Client: Which surface of the target does this nanobody cover?

Consultant: The target is HypA, a bacterial hydrogenase maturation factor. The nanobody lies along a strand near its C-terminus and against the neighboring N-terminal helix. All structures and binding effects here are computed, not measured.

Client: These are the sequences, numbered sequentially along each chain rather than by an antibody scheme.

Target: MSIAVNIIDILKGEMEKHDAARLKGVKLKIGELTAIEPESLRFCFEALTEGTNMEGAALTIEEISLKGKCLTCNTTFKLDRYFTTLCPRCGGKPGNLISGRELDIESMEIE

Starting nanobody: QVQLVESGGGLVQPGRSLRLSCAASGYPTVIRSRAWYRQAPGKQRELVASINILGGTDYADSVKGRFTISRDNGKNTVYLQMNSLKPEDTAVYYCNVGDEEYWGQGTQVTVSS

This is the structural model for those sequences.
């Protein structure tokens, strides 16, 4: 509930800044490490926007995998949440987390 | 369109502090995650700290407890407070918006006696 409320507050602020009459769509990027359940977020978003100028907006959620880059050979590979996975090429440790933390409003479609 | 300008780098002695700033202009970066990366000579660029649109933060293990990322959405600016600096923190520090989409020019931080 509170995550959806906060996202809606951000969207409302951006709509007011651009003098938007309606929200037609929004695309979110949500990283695996955030532990946000997309369908729960969608349900809350729809409930909280009912009767507003955001009602009926198409909500697209892109889930972003947790990935790192090997410290030794720079191979990119998928990580588990506890960071126990080793590089499949050389057995090295992941050093550079490159994705999975995202919580972005990637785009908004307004009219 | 999006422009990122880092500032606050410099030469400092070990144990001192610096505060980096990254001002953004153009597209509304308030709806995007912000991050600081660094690259030391001969090393690959690494994530230092990130902050999402709801204020959630994450840090590299090597800087936890010493560095703090924050953002001021009213000024469209992200900060990196770097305390208890070590020679190992010497690097060019880059601010980032989105998933590697936009980068600043970098600001040099040198920690040496």
């Amino acid at each position: 509930m509170s995550i959806a409320v906060n996202i809606i507050d951000i969207l409302k602020g951006e709509m007011e800044k651009h003098d938007a009459a309606r929200l037609k769509g929004v695309k979110l990027k949500i990283g695996e490490l955030t532990a946000i359940e997309p369908e729960s977020l969608r349900f809350c978003f729809e409930a909280l926007t009912e009767g507003t100028n955001m009602e009926g907006a198409a909500l697209t959620i892109e889930e972003i995998s947790l990935k790192g880059k090997c410290l030794t050979c720079n191979t990119t590979f998928k990580l588990d949440r506890y960071f126990t996975t080793l590089c499949p090429r050389c057995g090295g440790k992941p050093g550079n987390l490159i994705s999975g933390r995202e919580l972005d409003i990637e785009s908004m479609e307004i009219e | 369109q999006v422009q990122l300008v880092e500032s606050g780098g410099g030469l400092v002695q070990p144990g001192r502090s610096l505060r980096l700033s990254c001002a953004a202009s153009g597209y509304p970066t308030v709806i995007r995650s912000r991050a600081w990366y660094r690259q030391a000579p001969g090393k690959q660029r690494e994530l230092v700290a990130s902050i999402n649109i709801l204020g959630g933060t994450d840090y590299a293990d090597s800087v936890k407890g010493r560095f703090t990322i924050s953002r001021d959405n009213g000024k469209n600016t992200v900060y990196l407070q770097m305390n208890s600096l070590k020679p190992e923190d010497t690097a060019v520090y880059y601010c980032n918006v989105g998933d590697e989409e936009y980068w600043g020019q970098g600001t040099q931080v040198t920690v040496s006696s």

What does S33→F do in CDR1?

Consultant: The binder's S33 hydrogen-bonds to target D104 and the backbone of L103. The variant comes out behind the starting design in the prediction, with no reliable pose. Phenylalanine lacks the hydroxyl and is probably too bulky here.

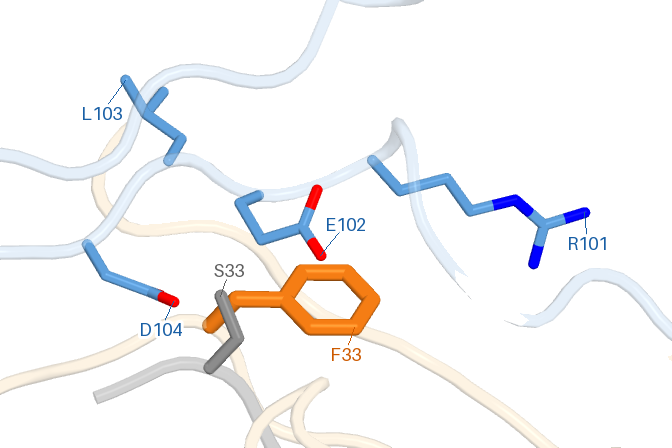
S33→F near target L103 and D104, with the old side chain gray, the new one orange and target residues blue. Throughout, dashed lines are the polar contacts of just the one model drawn; the description keeps to bonds found in a majority of the models.

Client: And D99→H in CDR3?

Consultant: The binder's D99 sits close to another negative charge, target E102. The replacement is a predicted gain and becomes the reference, the best design so far, on which further variants build. Histidine rests against E102, probably relieving the repulsion.

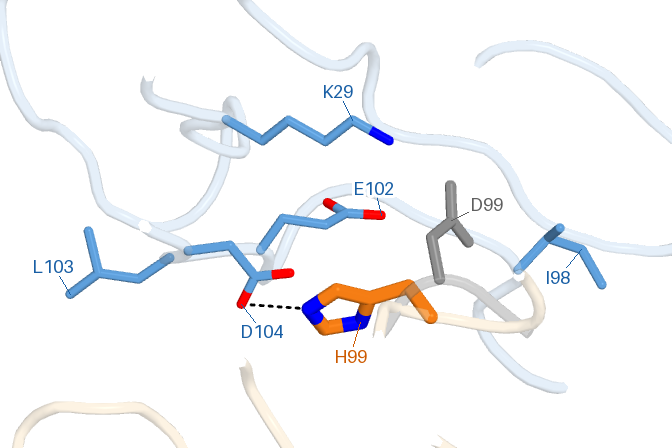
D99→H near target E102.

Client: What about I31→L in CDR1?

Consultant: I31 touches target E14 and I105, pairing with I105 backbone to backbone. Predicted binding is about level, so the reference stays. Leucine loses E14 but keeps both the packing and the backbone bond at I105, which may matter more.

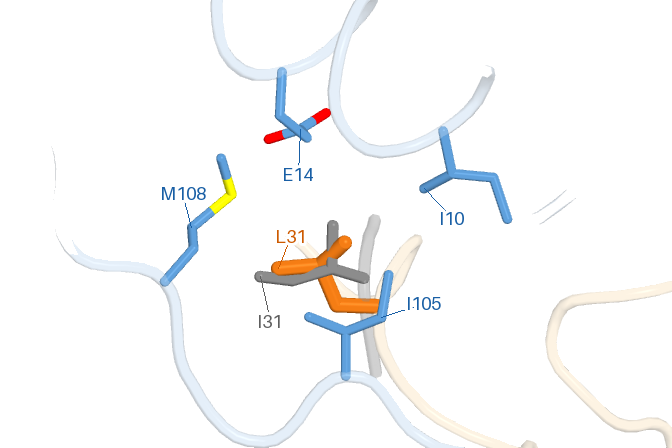
I31→L near target E14 and I105.

Client: How does R32→K/E101→Q fare?

Consultant: R32 in CDR1 lies against target D104 and E106 and hydrogen-bonds to the E106 backbone, while the binder's E101 in CDR3 has no lasting contact. The pair is expected to reduce affinity. Lysine forms a salt bridge with E106 but loses arginine's other contacts, and glutamine stays uninvolved. That points toward position 32, though the replacements aren't separated.

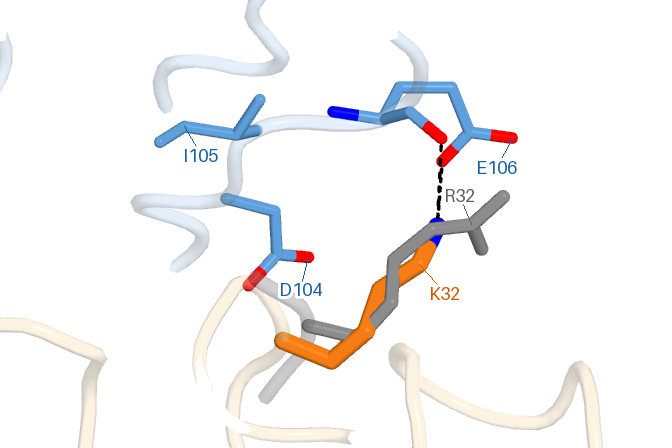
R32→K near target D104 and E106.

Client: And R32→T alone?

Consultant: This removes the same arginine from target D104 and E106. The variant is a poorer predicted binder, and its placement is uncertain. Threonine is probably too short to span those acidic residues, and it has no charge to complement them.

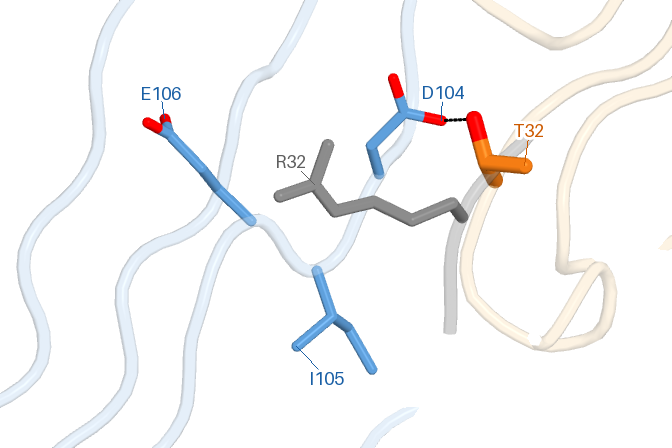
R32→T near target D104 and E106.

Client: What happens with L54→F in CDR2?

Consultant: L54 nestles between target N6 on the helix and L103 on the strand. The result is a predicted loss, without a dependable pose. Phenylalanine is also hydrophobic, so its larger, rigid shape is the likely problem.

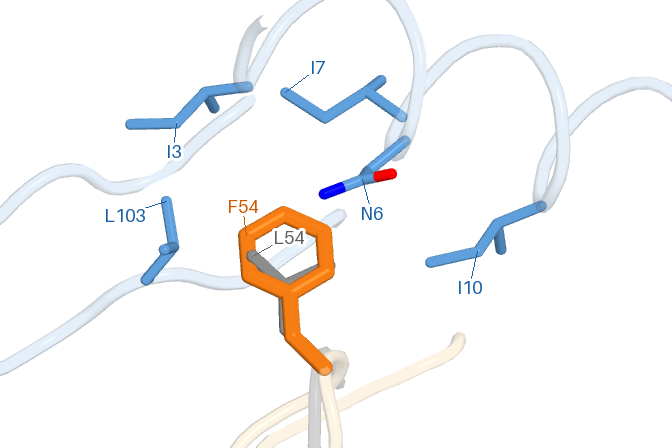
L54→F near target I3, N6 and L103.

Client: And L54→D?

Consultant: It replaces the same leucine against target N6 and L103. This variant is expected to be a much weaker binder, and no convincing pose emerges. Burying a charge in a largely nonpolar patch would be costly, so the site seems to need both leucine's shape and its hydrophobicity.

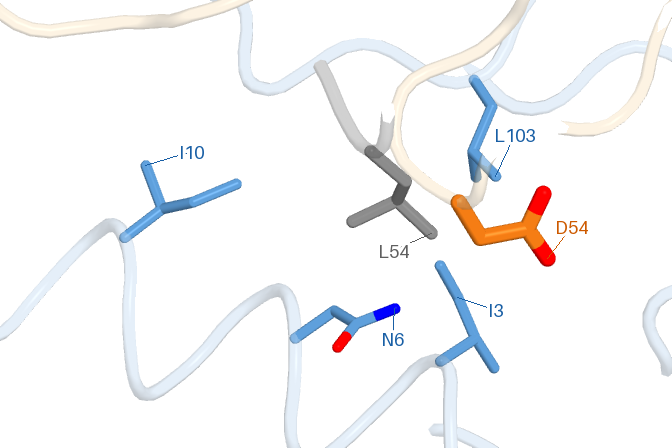
L54→D near target I3, N6 and L103.

Client: What does R32→N give?

Consultant: The arginine along target D104 and E106 gives way to a short amide. It comes out behind in the prediction, with the docking unresolved. Asparagine can donate hydrogen bonds, but arginine's reach and guanidinium group together seem to suit this spot.

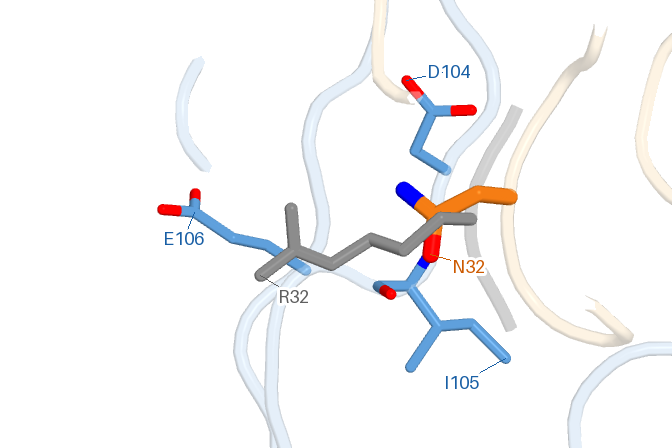
R32→N near target D104 and E106.

Client: How about G98→M in CDR3?

Consultant: The binder's G98 only grazes target D104. Methionine is expected to reduce affinity and yields no trustworthy pose. There may be little room for a side chain, or the loop may need glycine's flexibility.

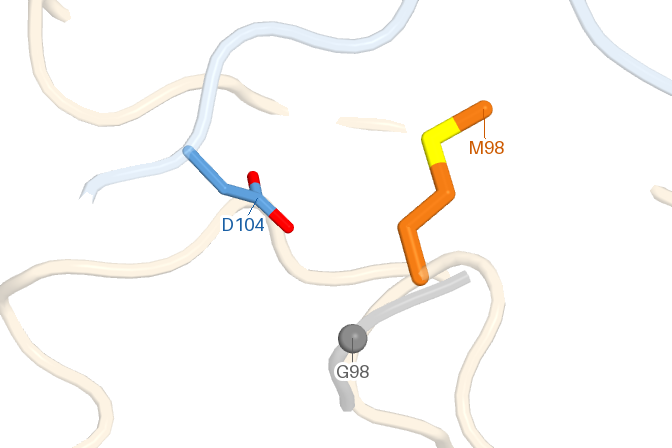
G98→M laid onto the reference's pose, near target D104.

Client: And D58→Y in CDR2?

Consultant: D58 forms a salt bridge with target R101. The variant comes out ahead in the prediction and becomes the reference, carrying H99 and Y58. Tyrosine settles against target L97, and the binder's H99 gains a hydrogen bond to target E102. Covering nonpolar surface apparently outweighs the lost ion pair.

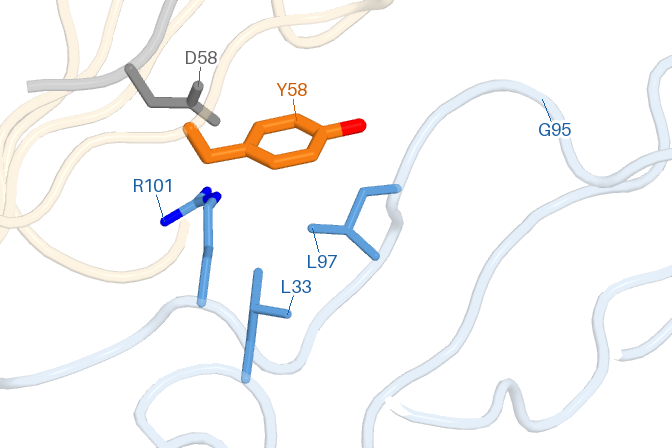
D58→Y near target L97 and R101.

Client: What does Y58→F do from there?

Consultant: It takes the hydroxyl off the ring touching target L97. Predicted affinity is essentially unchanged, and tyrosine stays. Phenylalanine contacts target L33, F83 and L97, suggesting that the ring matters and the hydroxyl is dispensable.

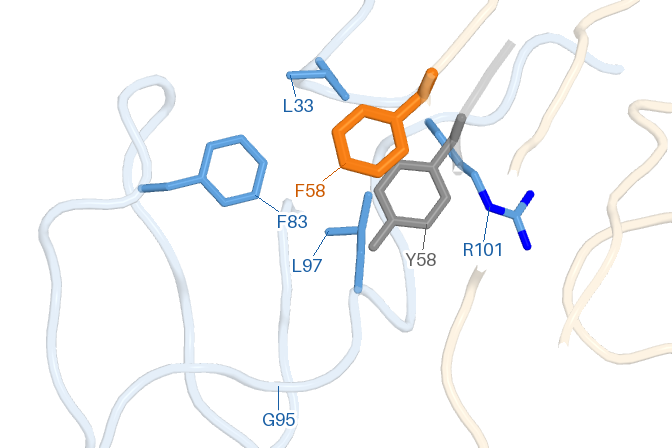
Y58→F near target L33, F83 and L97.

Client: And I53→L/G98→R?

Consultant: I53 in CDR2 fits against target I10, L103, D104 and I105, while the binder's G98 just brushes D104. Together they give a large predicted loss and no credible pose. Altered branching could spoil the fit at 53, and arginine could crowd 98, but the blame can't be divided.

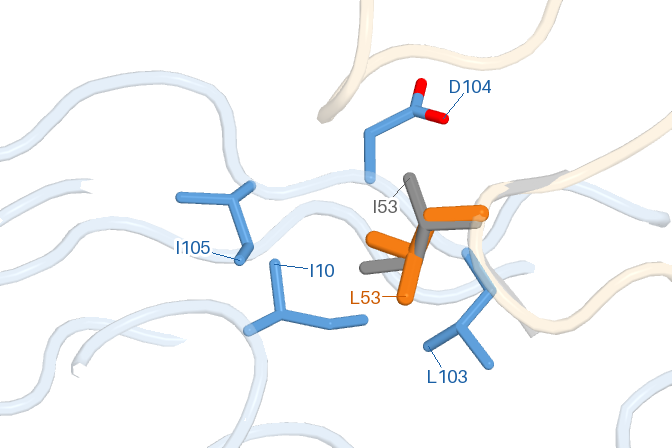
I53→L near target I10, L103 and I105.

Client: What about Y58→W?

Consultant: This enlarges the ring resting on target L97. The prediction is a near tie, so the reference stands. Tryptophan touches target L33 and L97, and the patch appears to accept aromatic rings of different sizes.

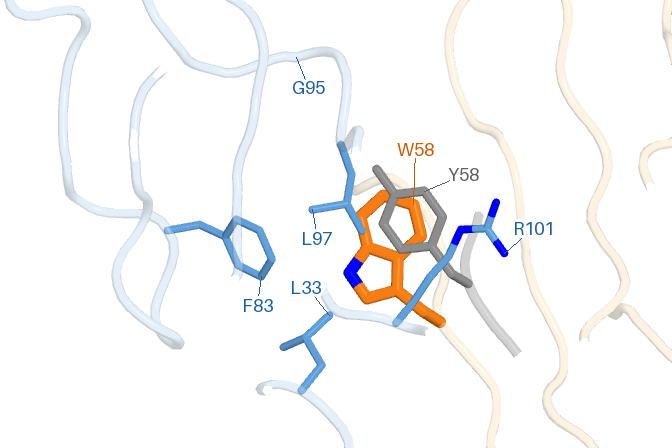
Y58→W near target L33, F83 and L97.

Client: How does V30→I/S50→T turn out?

Consultant: V30 in CDR1 has only a glancing contact with target E14, and S50 in CDR2 lies against target R101. The variant is a poorer predicted binder. Isoleucine now meets E14 and the binder's H99 touches target S99, but threonine has no consistent contact. Losing R101 may be the cost, though neither replacement is isolated.

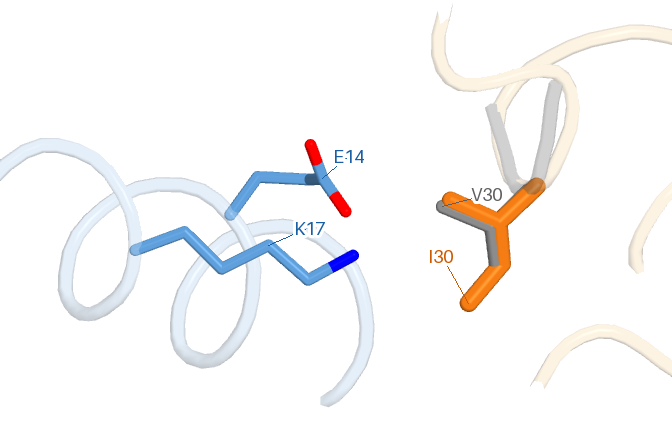
V30→I near target E14 and K17.

Client: And I31→L/S33→T?

Consultant: I31 contacts target E14 and I105, and S33 hydrogen-bonds to target L103 and D104. The pair is expected to enhance affinity, and both replacements join the reference. Leucine keeps isoleucine's contacts, while threonine preserves serine's hydrogen bonds and adds packing against target E102. Elsewhere, the binder's Y58 reaches target L33, its H99 touches target S99, and its Q44 bonds to target N74. Since I31→L alone made little difference earlier, threonine's extra methyl is a plausible cause, but no variant tests it alone.

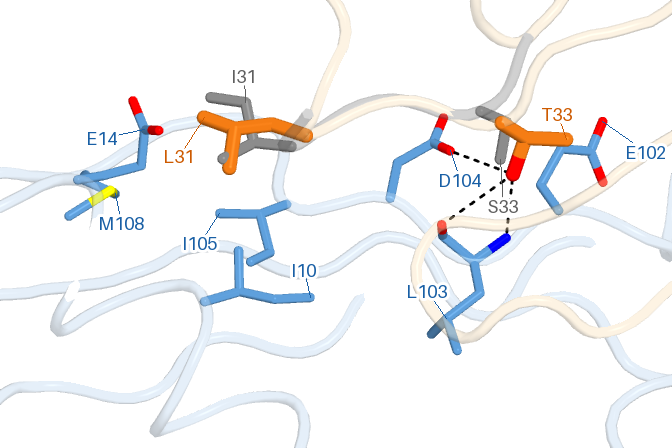
I31→L/S33→T near target E14, E102, D104 and I105.

Client: What does L31→Y do?

Consultant: L31 rests on target E14 and I105 and shares a backbone bond with I105. The variant is expected to be a weaker binder, so leucine stays. Tyrosine keeps that bond, touches target I10 and hydrogen-bonds to E14, but no longer packs against I105. Isoleucine and leucine both do, so that contact may be worth more than the new ones.

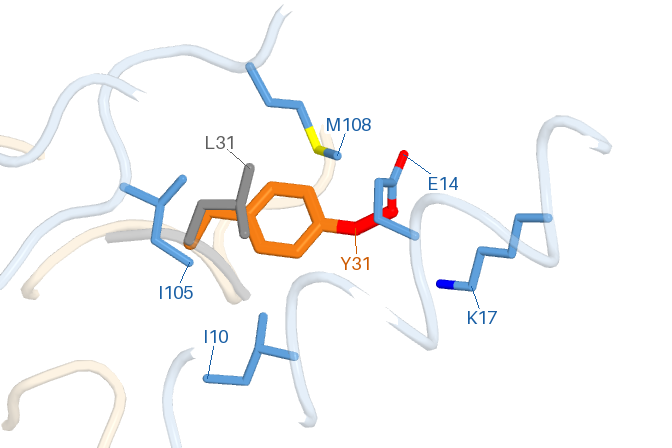
L31→Y near target I10, E14 and I105.

Client: Which design is best overall?

Consultant: The one carrying I31→L/S33→T/D58→Y/D99→H. It comes out far ahead of the start in the prediction, with a confidently modelled interface.

Final nanobody: QVQLVESGGGLVQPGRSLRLSCAASGYPTVLRTRAWYRQAPGKQRELVASINILGGTYYADSVKGRFTISRDNGKNTVYLQMNSLKPEDTAVYYCNVGHEEYWGQGTQVTVSS

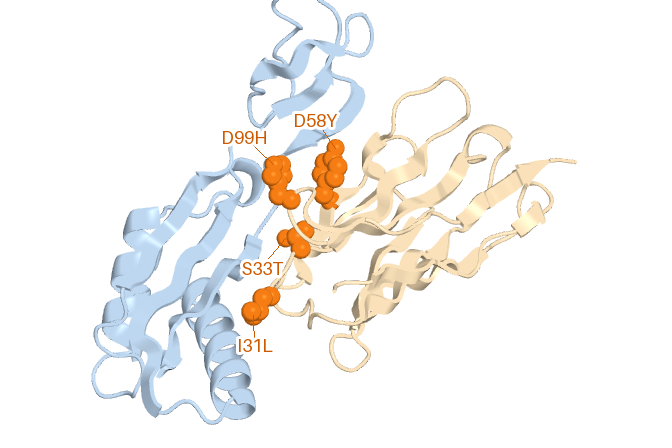
The final complex, with the target pale blue, the binder pale orange and side chains that differ from the start as orange spheres.

Client: So what does this target want from a binder?

Consultant: Along the target's L103 to E106 strand, the predictions favor backbone pairing by CDR1, with leucine or isoleucine at binder position 31, arginine at 32 and a small hydroxyl side chain at 33, threonine in the best design. They favor keeping the binder's aliphatic I53 and L54 where that strand meets the helix, an aromatic ring at 58 against target L97, and histidine over aspartate at 99 beside target E102.

They disfavor aromatic rings at binder positions 31, 33 and 54, a negative charge at 54, shorter side chains at 32 and long ones in place of G98. A new hydrogen bond or salt bridge does not guarantee a predicted gain when it displaces good packing.